Minibinder swaps against a DUF3168 domain-containing protein

The target is a DUF3168 domain-containing protein.

Target sequence: MTARDLQIRLQKDLIELFKDRRYKTPDGKMEPVHVFRQNLPKRESEEAEDPFPYITVVLDSGDVKNQRSSHKIAVFFRIGIYDDDLTNQGHASVLEIMEVMQQHYEETNTLGPFAFNDDEDGFAWALQNEQSWPYFFGAVGMTWEAHAPRRKANKFV

Starting binder: MTLEEYELALEYAEKAFEKTTTIEEAKALQSKFEKLYVEAGFDFRDLDSLFSIFFRRGWRLWREENQ

Computed backbone of the complex, before any changes:
């Protein structure tokens, strides 16, 4: 199964993509986006830092009936931003992250052996509907395709 | 809120979203649950989890309608 490799590649690519942008943390710092795989880390203590700012790369589904090659991997990205500015405009940072991602993956639609399905319906996004100041959330959905020739022996899992 | 109450609330939300069959239903449910969670004072991890449940269902419905 190649989905985990895609997840790792996306994590690394997003870290590089956002390396020069900084966003607020709950403890008053400015940090680049933290990129997690699948889940937010568990908090080990009350003094542990909150995860903001973050993107979590989440595997949603994949084609597991692949005797040969072509299969799709649905990946979504959870975006979390902390912004305590009283203007209540933290959604703008979420939008920036999504827009940077969209431009990047529409321009560079391959990542190693994987290709982003970039037709008109290939980049989905949403913002939360209700206000939850100082926390702001969004999500992105992308479908990726794996290239051949994976197929001789049996699946790697 | 107790851990048990949190787990039951999230399970309730998951079950509710599983019953939606259109994007419009999912979006309406998103607004309903987000309002309830904010009014109940749930923390950011709860809101993130709720949003994930919504987005997973809504995006699947979107793909089905646009395929």
């Amino acid at each position: 199964m190649t989905a985990r490799d895609l997840q790792i590649r996306l994590q690394k690519d997003l870290i590089e993509l956002f390396k020069d942008r900084r966003y607020k943390t709950p403890d008053g710092k400015m940090e680049p986006v933290h990129v997690f795989r699948q889940n937010l880390p568990k908090r080990e203590s009350e003094e542990a830092e909150d995860p903001f700012p973050y993107i979590t790369v989440v595997l949603d589904s994949g084609d597991v009936k692949n005797q040969r090659s072509s299969h799709k991997i649905a990946v979504f990205f959870r975006i979390g931003i902390y912004d305590d500015d009283l203007t209540n405009q933290g959604h703008a940072s979420v939008l920036e992250i999504m827009e940077v991602m969209q431009q990047h993956y529409e321009e560079t639609n391959t990542l190693g052996p994987f290709a982003f399905n970039d037709d008109e319906d290939g980049f989905a996004w949403a913002l939360q509907n209700e206000q939850s100041w100082p926390y702001f959330f969004g999500a992105v959905g992308m479908t990726w395709e794996a290239h051949a020739p994976r197929r001789k022996a049996n699946k790697f899992v | 809120m107790t851990l048990e109450e949190y787990e039951l609330a999230l399970e309730y939300a998951e079950k509710a979203f599983e019953k939606t069959t259109t994007i419009e239903e999912a979006k309406a449910l998103q607004s309903k649950f987000e309002k309830l969670y904010v009014e109940a004072g749930f923390d950011f991890r709860d809101l993130d989890s709720l949003f994930s449940i919504f987005f997973r269902r809504g995006w699947r419905l979107w793909r089905e309608e646009n395929q």

Every structure and every effect on binding described here is a computational prediction, not a measurement.

1. The Phe51Val + Ser52Glu + Asn66Asp mutant should bind less avidly than the starting design, which remains the running best. Binder Phe51, in helix 4, lies across two target strands, at Ala126 to Gln128 and Phe137 to Ala139, whereas valine reaches only Gly138. Glu52 gains a salt bridge to target Arg78, apparently too little compensation. Position 66 makes no lasting contact either way.

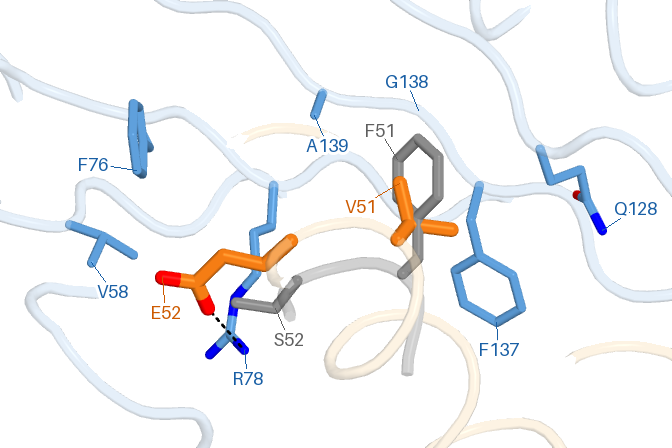
Phe51Val + Ser52Glu near target Arg78 and Gly138, with old side chains gray, new ones orange and target residues blue. Here and below, any dashes link polar atoms that lie close in one sampled model; the text counts only contacts that most of the models share.

2. With Lys35Asp + Phe51Glu + Phe55Tyr installed, the binder is predicted to be far inferior. It cannot be placed reliably, so its new contacts are unknown. Plausibly, burying a charge in place of the Phe51 ring is costly, and Asp35 is repelled by target Glu130, where lysine rested.

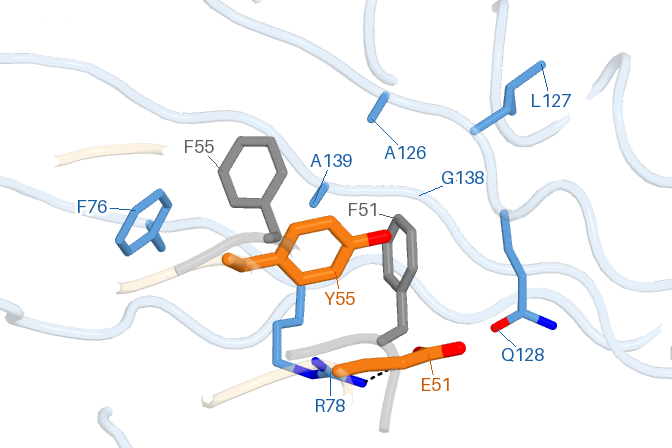
Phe55Tyr + Phe51Glu near target Phe76, Ala126 and Ala139.

3. Engineered into the running best, Lys35Gln + Phe44Tyr + Phe51Asn loosens predicted binding. Asn51 trades broad packing for a hydrogen bond to target Gln128. Tyr44 leaves the target patch around Pro51, Phe52 and Tyr135, and Gln35 loses target Glu130. Lost packing is the likely cost.

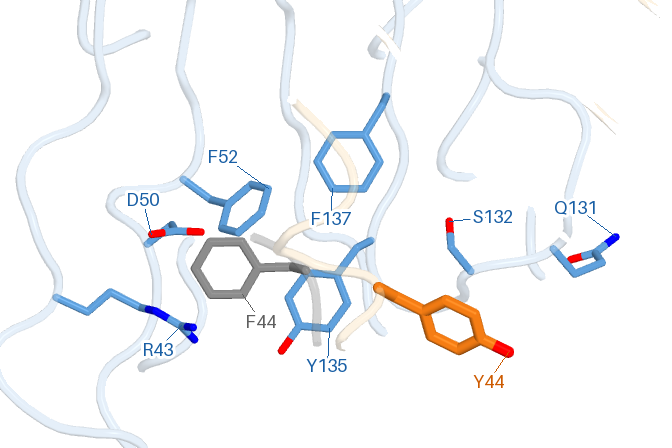
Phe44Tyr beside target Phe52, Tyr135 and Phe137.

4. The Ala9Ser + Phe51Asp + Trp62Tyr mutant should bind far less avidly, and no dependable complex emerges. Neither Ala9 nor Trp62 consistently touches the target in the running best, so suspicion falls on the carboxylate replacing the Phe51 ring.

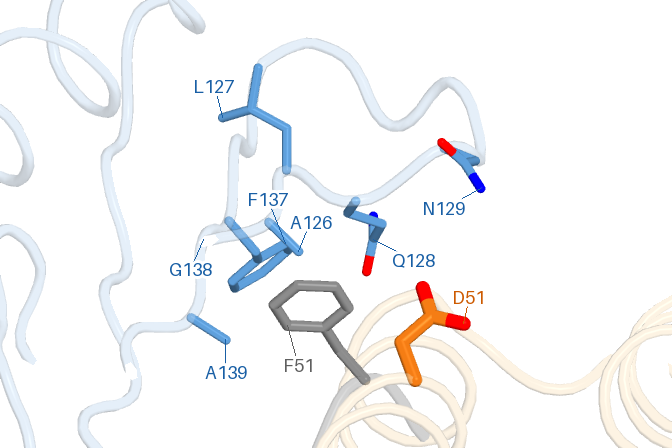
Phe51Asp facing target Ala126, Gln128 and Phe137.

5. With Ser31Ala + Lys35Ala + Trp59Phe installed, the binder is expected to be inferior. The alanines in helix 3 give up a hydrogen bond to target Asn129 and packing against Glu130. Phe59 keeps target Ala124, Gly141 and Met142, but its smaller ring misses the strand from Ala74 to Phe76.

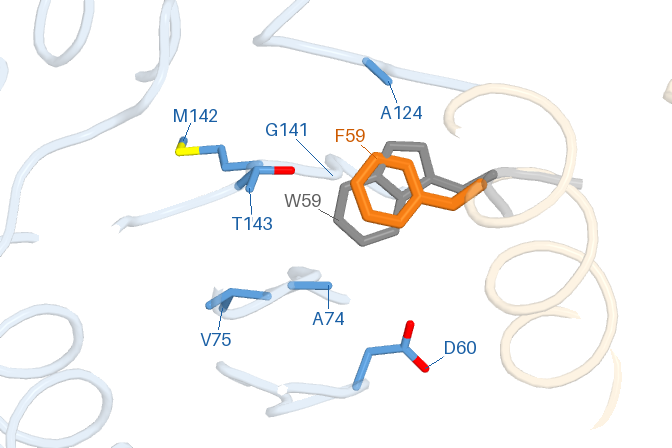
Trp59Phe near target Ala74, Ala124 and Met142.

6. Built into the running best, Glu34Asp + Val38Met + Arg63Lys weakens modelled binding. The shorter Asp34 bonds to target Gln128 instead of the backbone of Asn129 and Glu130, and binder Gln30 and Ser31 lose their bonds to Asn129. This suggests that glutamate's reach helps seat helix 3. Met38 also leaves target Ser132, and Lys63 lacks arginine's salt bridge to target Asp60.

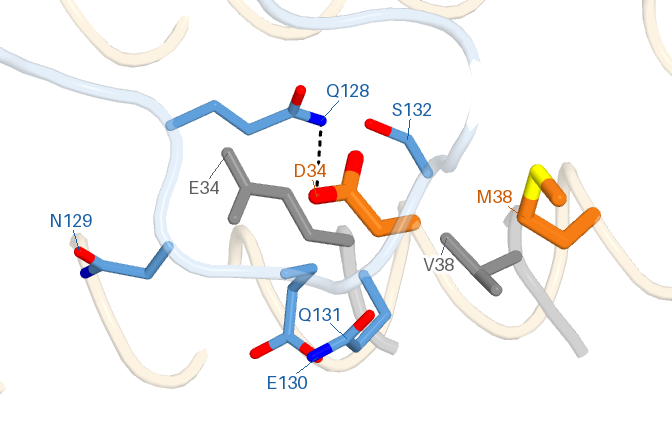
Glu34Asp + Val38Met along the target loop from Gln128 to Ser132.

7. The Tyr37Phe + Leu47Ala + Asp48Glu mutant should bind less avidly. Glu48 retains the hydrogen bond to target Tyr54 and the salt bridge to Arg78, while position 37 stays off the interface. Ala47 only grazes target Phe137, where leucine packed, and binder Gln30, Glu34 and Arg56 also lose some packing, which may explain the decline.

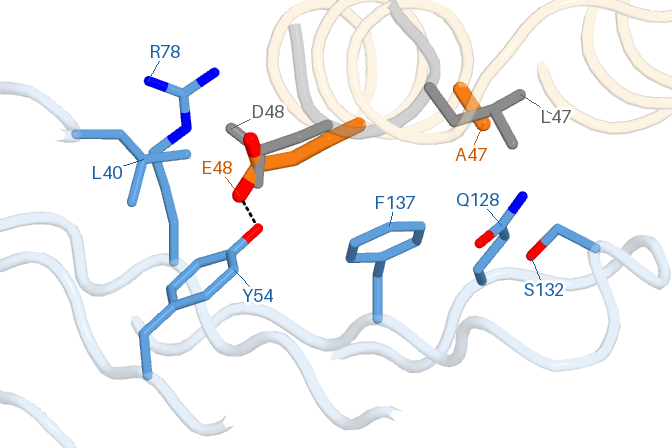
Asp48Glu + Leu47Ala near target Tyr54, Arg78 and Phe137.

8. With Phe44Trp + Asp48Glu + Trp59Tyr installed, the binder is predicted to be far superior. The larger Trp44 keeps phenylalanine's contacts, adds target Leu40 and Phe137, and hydrogen-bonds to Asp50. Tyr59 covers less surface than tryptophan, but its hydroxyl allows bonds to the side chain and backbone of target Thr143. Glu48 holds target Tyr54 and Phe137 without the Arg78 salt bridge. The credit cannot be divided, and all three swaps enter the running best.

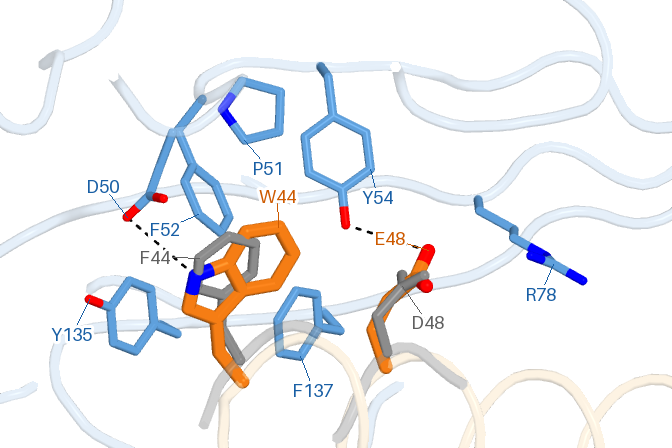
Phe44Trp + Asp48Glu near target Asp50, Phe52, Tyr54 and Phe137.

9. Engineered into the new running best, Glu34Lys + Glu48Pro + Phe51Asp is expected to loosen binding greatly. No trustworthy arrangement is found, but each swap is chemically suspect: lysine cannot accept hydrogen bonds as Glu34 can, proline may distort helix 4, and aspartate brings charge to a largely nonpolar site.

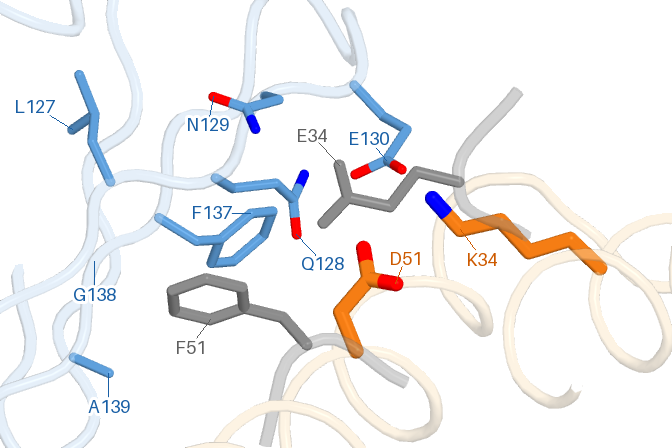
Phe51Asp + Glu34Lys near target Asn129, Glu130 and Phe137.

10. The Val38Leu + Arg60Asn + Trp62Lys mutant should bind far less avidly. Binder Asn60 cannot keep the salt bridge to target Asp60. Trp62, which in the running best now rests on target Asp121, Gly122 and Ala124, gives way to a lysine that only bonds to the Asp121 backbone. Leu38 gains packing against target Glu130, but binder Lys35 loses it.

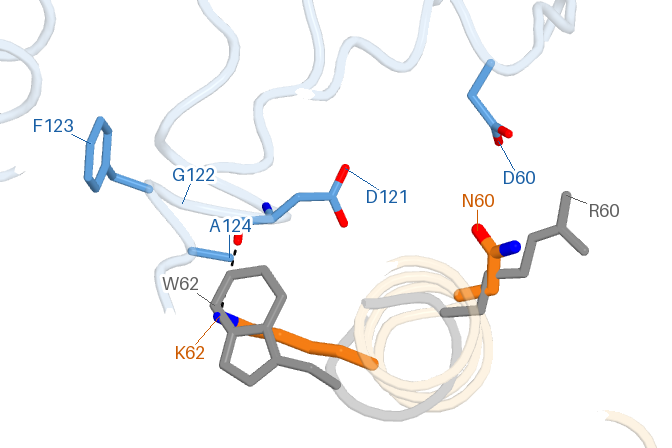
Trp62Lys + Arg60Asn near target Asp60, Asp121 and Ala124.

11. With Trp44His + Glu48Asp + Tyr59Trp installed, the binder is predicted to be much weaker. The smaller, more polar His44 retains only target Tyr135 and Phe137. The other two swaps restore starting residues, recovering the salt bridge to target Arg78 but losing hydrogen bonds to Tyr54 and Thr143.

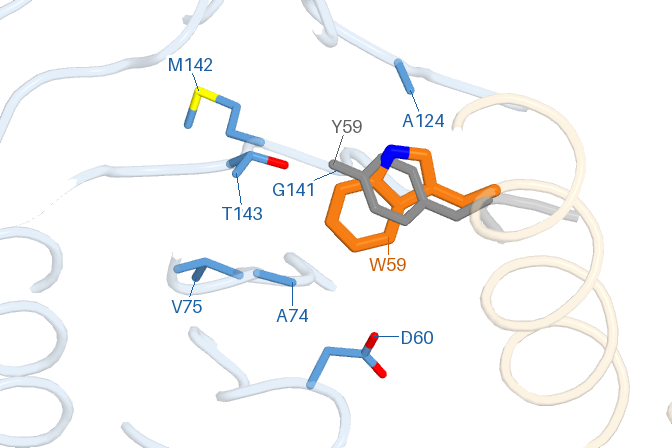
Tyr59Trp beside target Ala74, Ala124 and Thr143.

12. Introduced into the running best, Ser31Ala + Arg45Tyr + Trp62Leu loosens computed binding. Ala31 cannot bond to target Asn129, and Leu62 merely brushes the target surface that tryptophan covered. Tyr45 removes a positive charge near target Arg43, but any relief seems outweighed.

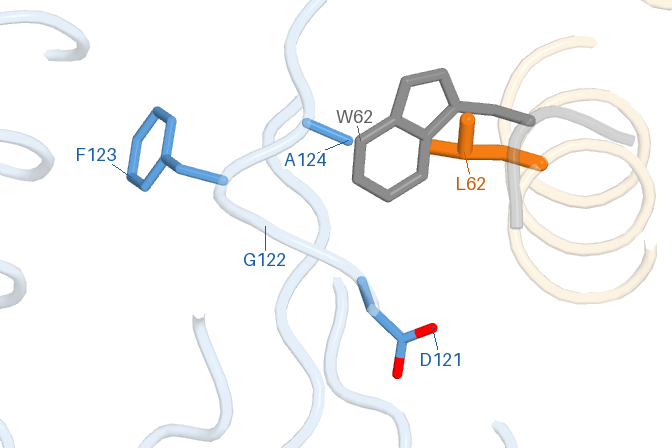
Trp62Leu over target Asp121 to Ala124.

13. The Arg45Tyr + Leu47Ala + Phe51His mutant should bind far less avidly. His51 keeps most of phenylalanine's contacts and bonds to the backbone of target Leu127, while binder Gln30 loses its bond there. Neither His51 nor Ala47 touches target Phe137, and Tyr45 lies against target Arg43. These shifts hardly explain so large a drop; burying a polar ring may contribute.

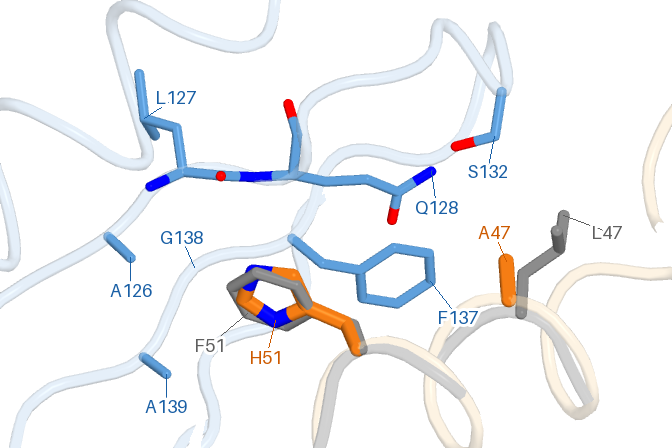
Phe51His + Leu47Ala near target Leu127, Gln128 and Phe137.

14. With Lys27Phe + Glu48Asp + Arg63Phe installed, the binder is expected to be far inferior. Phe63 forfeits arginine's salt bridge to target Asp121 and hydrogen bond to Thr143. Phe27 finds no stable partner, and its neighbours Gln30 and Ser31 lose their bonds to target Asn129. Asp48 regains the salt bridge to target Arg78, evidently not enough.

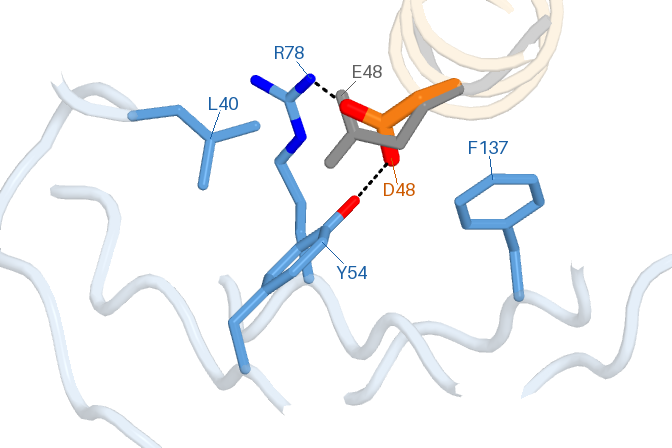
Glu48Asp among target Leu40, Tyr54, Arg78 and Phe137.

15. Engineered into the running best, Val38Ile + Glu48Asp + Phe51Glu sharply weakens predicted binding. The complex is too uncertain for contacts to be read. The first two swaps are conservative, leaving the acid at position 51 as the likeliest cause.

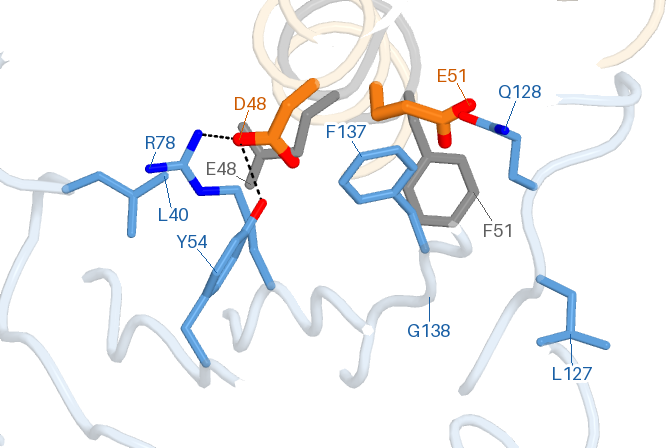
Phe51Glu + Glu48Asp near target Tyr54, Arg78 and Phe137.

16. The Glu34Asp + Arg45Phe + Leu47Ile mutant should bind less avidly. As in mutant 6, Asp34 loses the target loop's backbone while binder Gln30 and Ser31 release target Asn129, reinforcing the case for glutamate's length. Phe45 makes no consistent contact, and Ile47 is as peripheral as leucine.

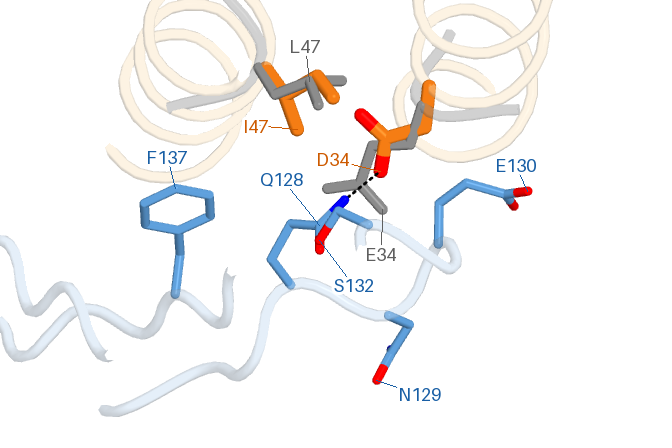
Glu34Asp + Leu47Ile near target Gln128, Asn129 and Phe137.

17. With Ser49Ala + Gly58Phe + Asn66Arg installed, the binder is predicted to be superior. None of the replaced residues had a steady partner. Phe58 now reaches target Ala126, as does binder Phe54, and the long Arg66 bonds to the backbone of target Glu120 and Asp121. Ala49 stays out of contact. The wider interface seems to outweigh binder Arg60's lost salt bridge, and all three swaps are carried forward.

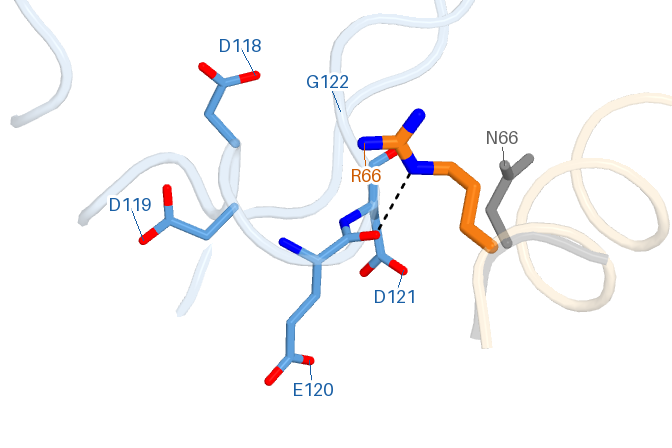
Asn66Arg beside the target loop from Asp118 to Gly122.

18. Engineered into this running best, Val38Ile + Leu47Gln + Tyr59Met roughly preserves predicted binding. Met59 still packs against target Phe76, Ala124 and Gly141 but loses the Thr143 bonds. Ile38 packing on target Glu130 and Ser132 may compensate, as may salt bridges from binder Glu48 and Arg63 to target Arg78 and Asp60, respectively. Gln47 makes only glancing contact. The swaps are not kept.

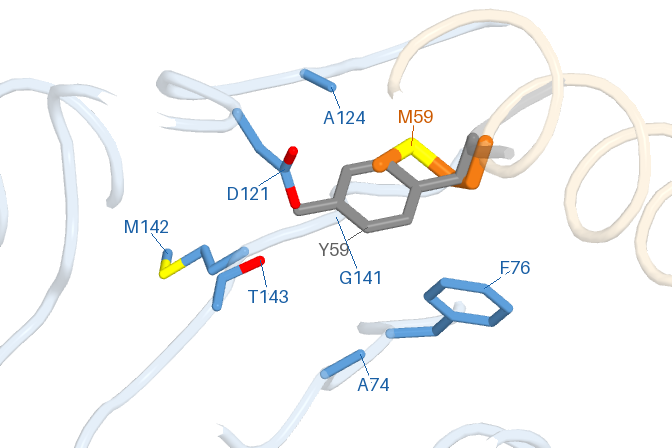
Tyr59Met near target Phe76, Ala124 and Thr143.

The best design overall is mutant 17, predicted to bind far better than the start. It carries Phe44Trp + Asp48Glu + Ser49Ala + Gly58Phe + Trp59Tyr + Asn66Arg.

Final binder: MTLEEYELALEYAEKAFEKTTTIEEAKALQSKFEKLYVEAGFDWRDLEALFSIFFRRFYRLWREERQ

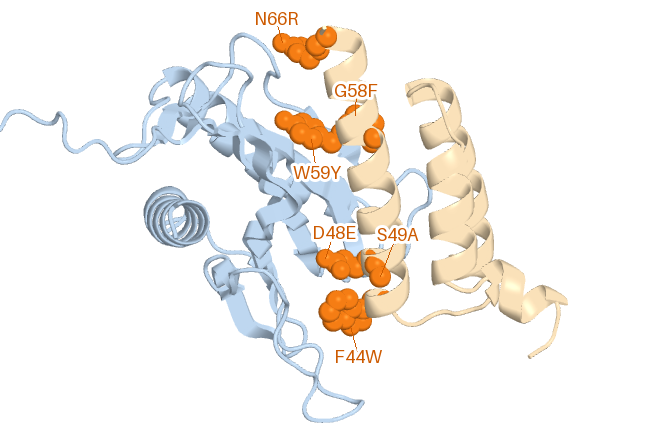
The final complex, with the target pale blue, the binder pale orange and side chains that differ from the start as orange spheres.

The predictions favor a binder whose helix 4 lays aromatic side chains across the target's sheet, though no swap was tested alone. Phe51 and Phe55 form the centre, where small target alanines and glycines leave room for rings. Trp44 covers the patch around target Phe52 and Tyr135, while Phe58 and Trp62 extend the packing in the other direction. Position 59 suits tyrosine, which both packs and bonds to target Thr143, although methionine is tolerated alongside other swaps.

Around this core, the predictions favor polar side chains of the right reach: Gln30, Ser31 and Glu34 at the target's Asn129 loop, Glu48 at target Tyr54, and Arg63 and Arg66 at the acidic loop around target Asp121. They disfavor shortening Glu34, removing the Ser31 hydroxyl and shrinking Trp44 or Trp62. Most consistently, they disfavor a small or polar residue at position 51, especially an acid.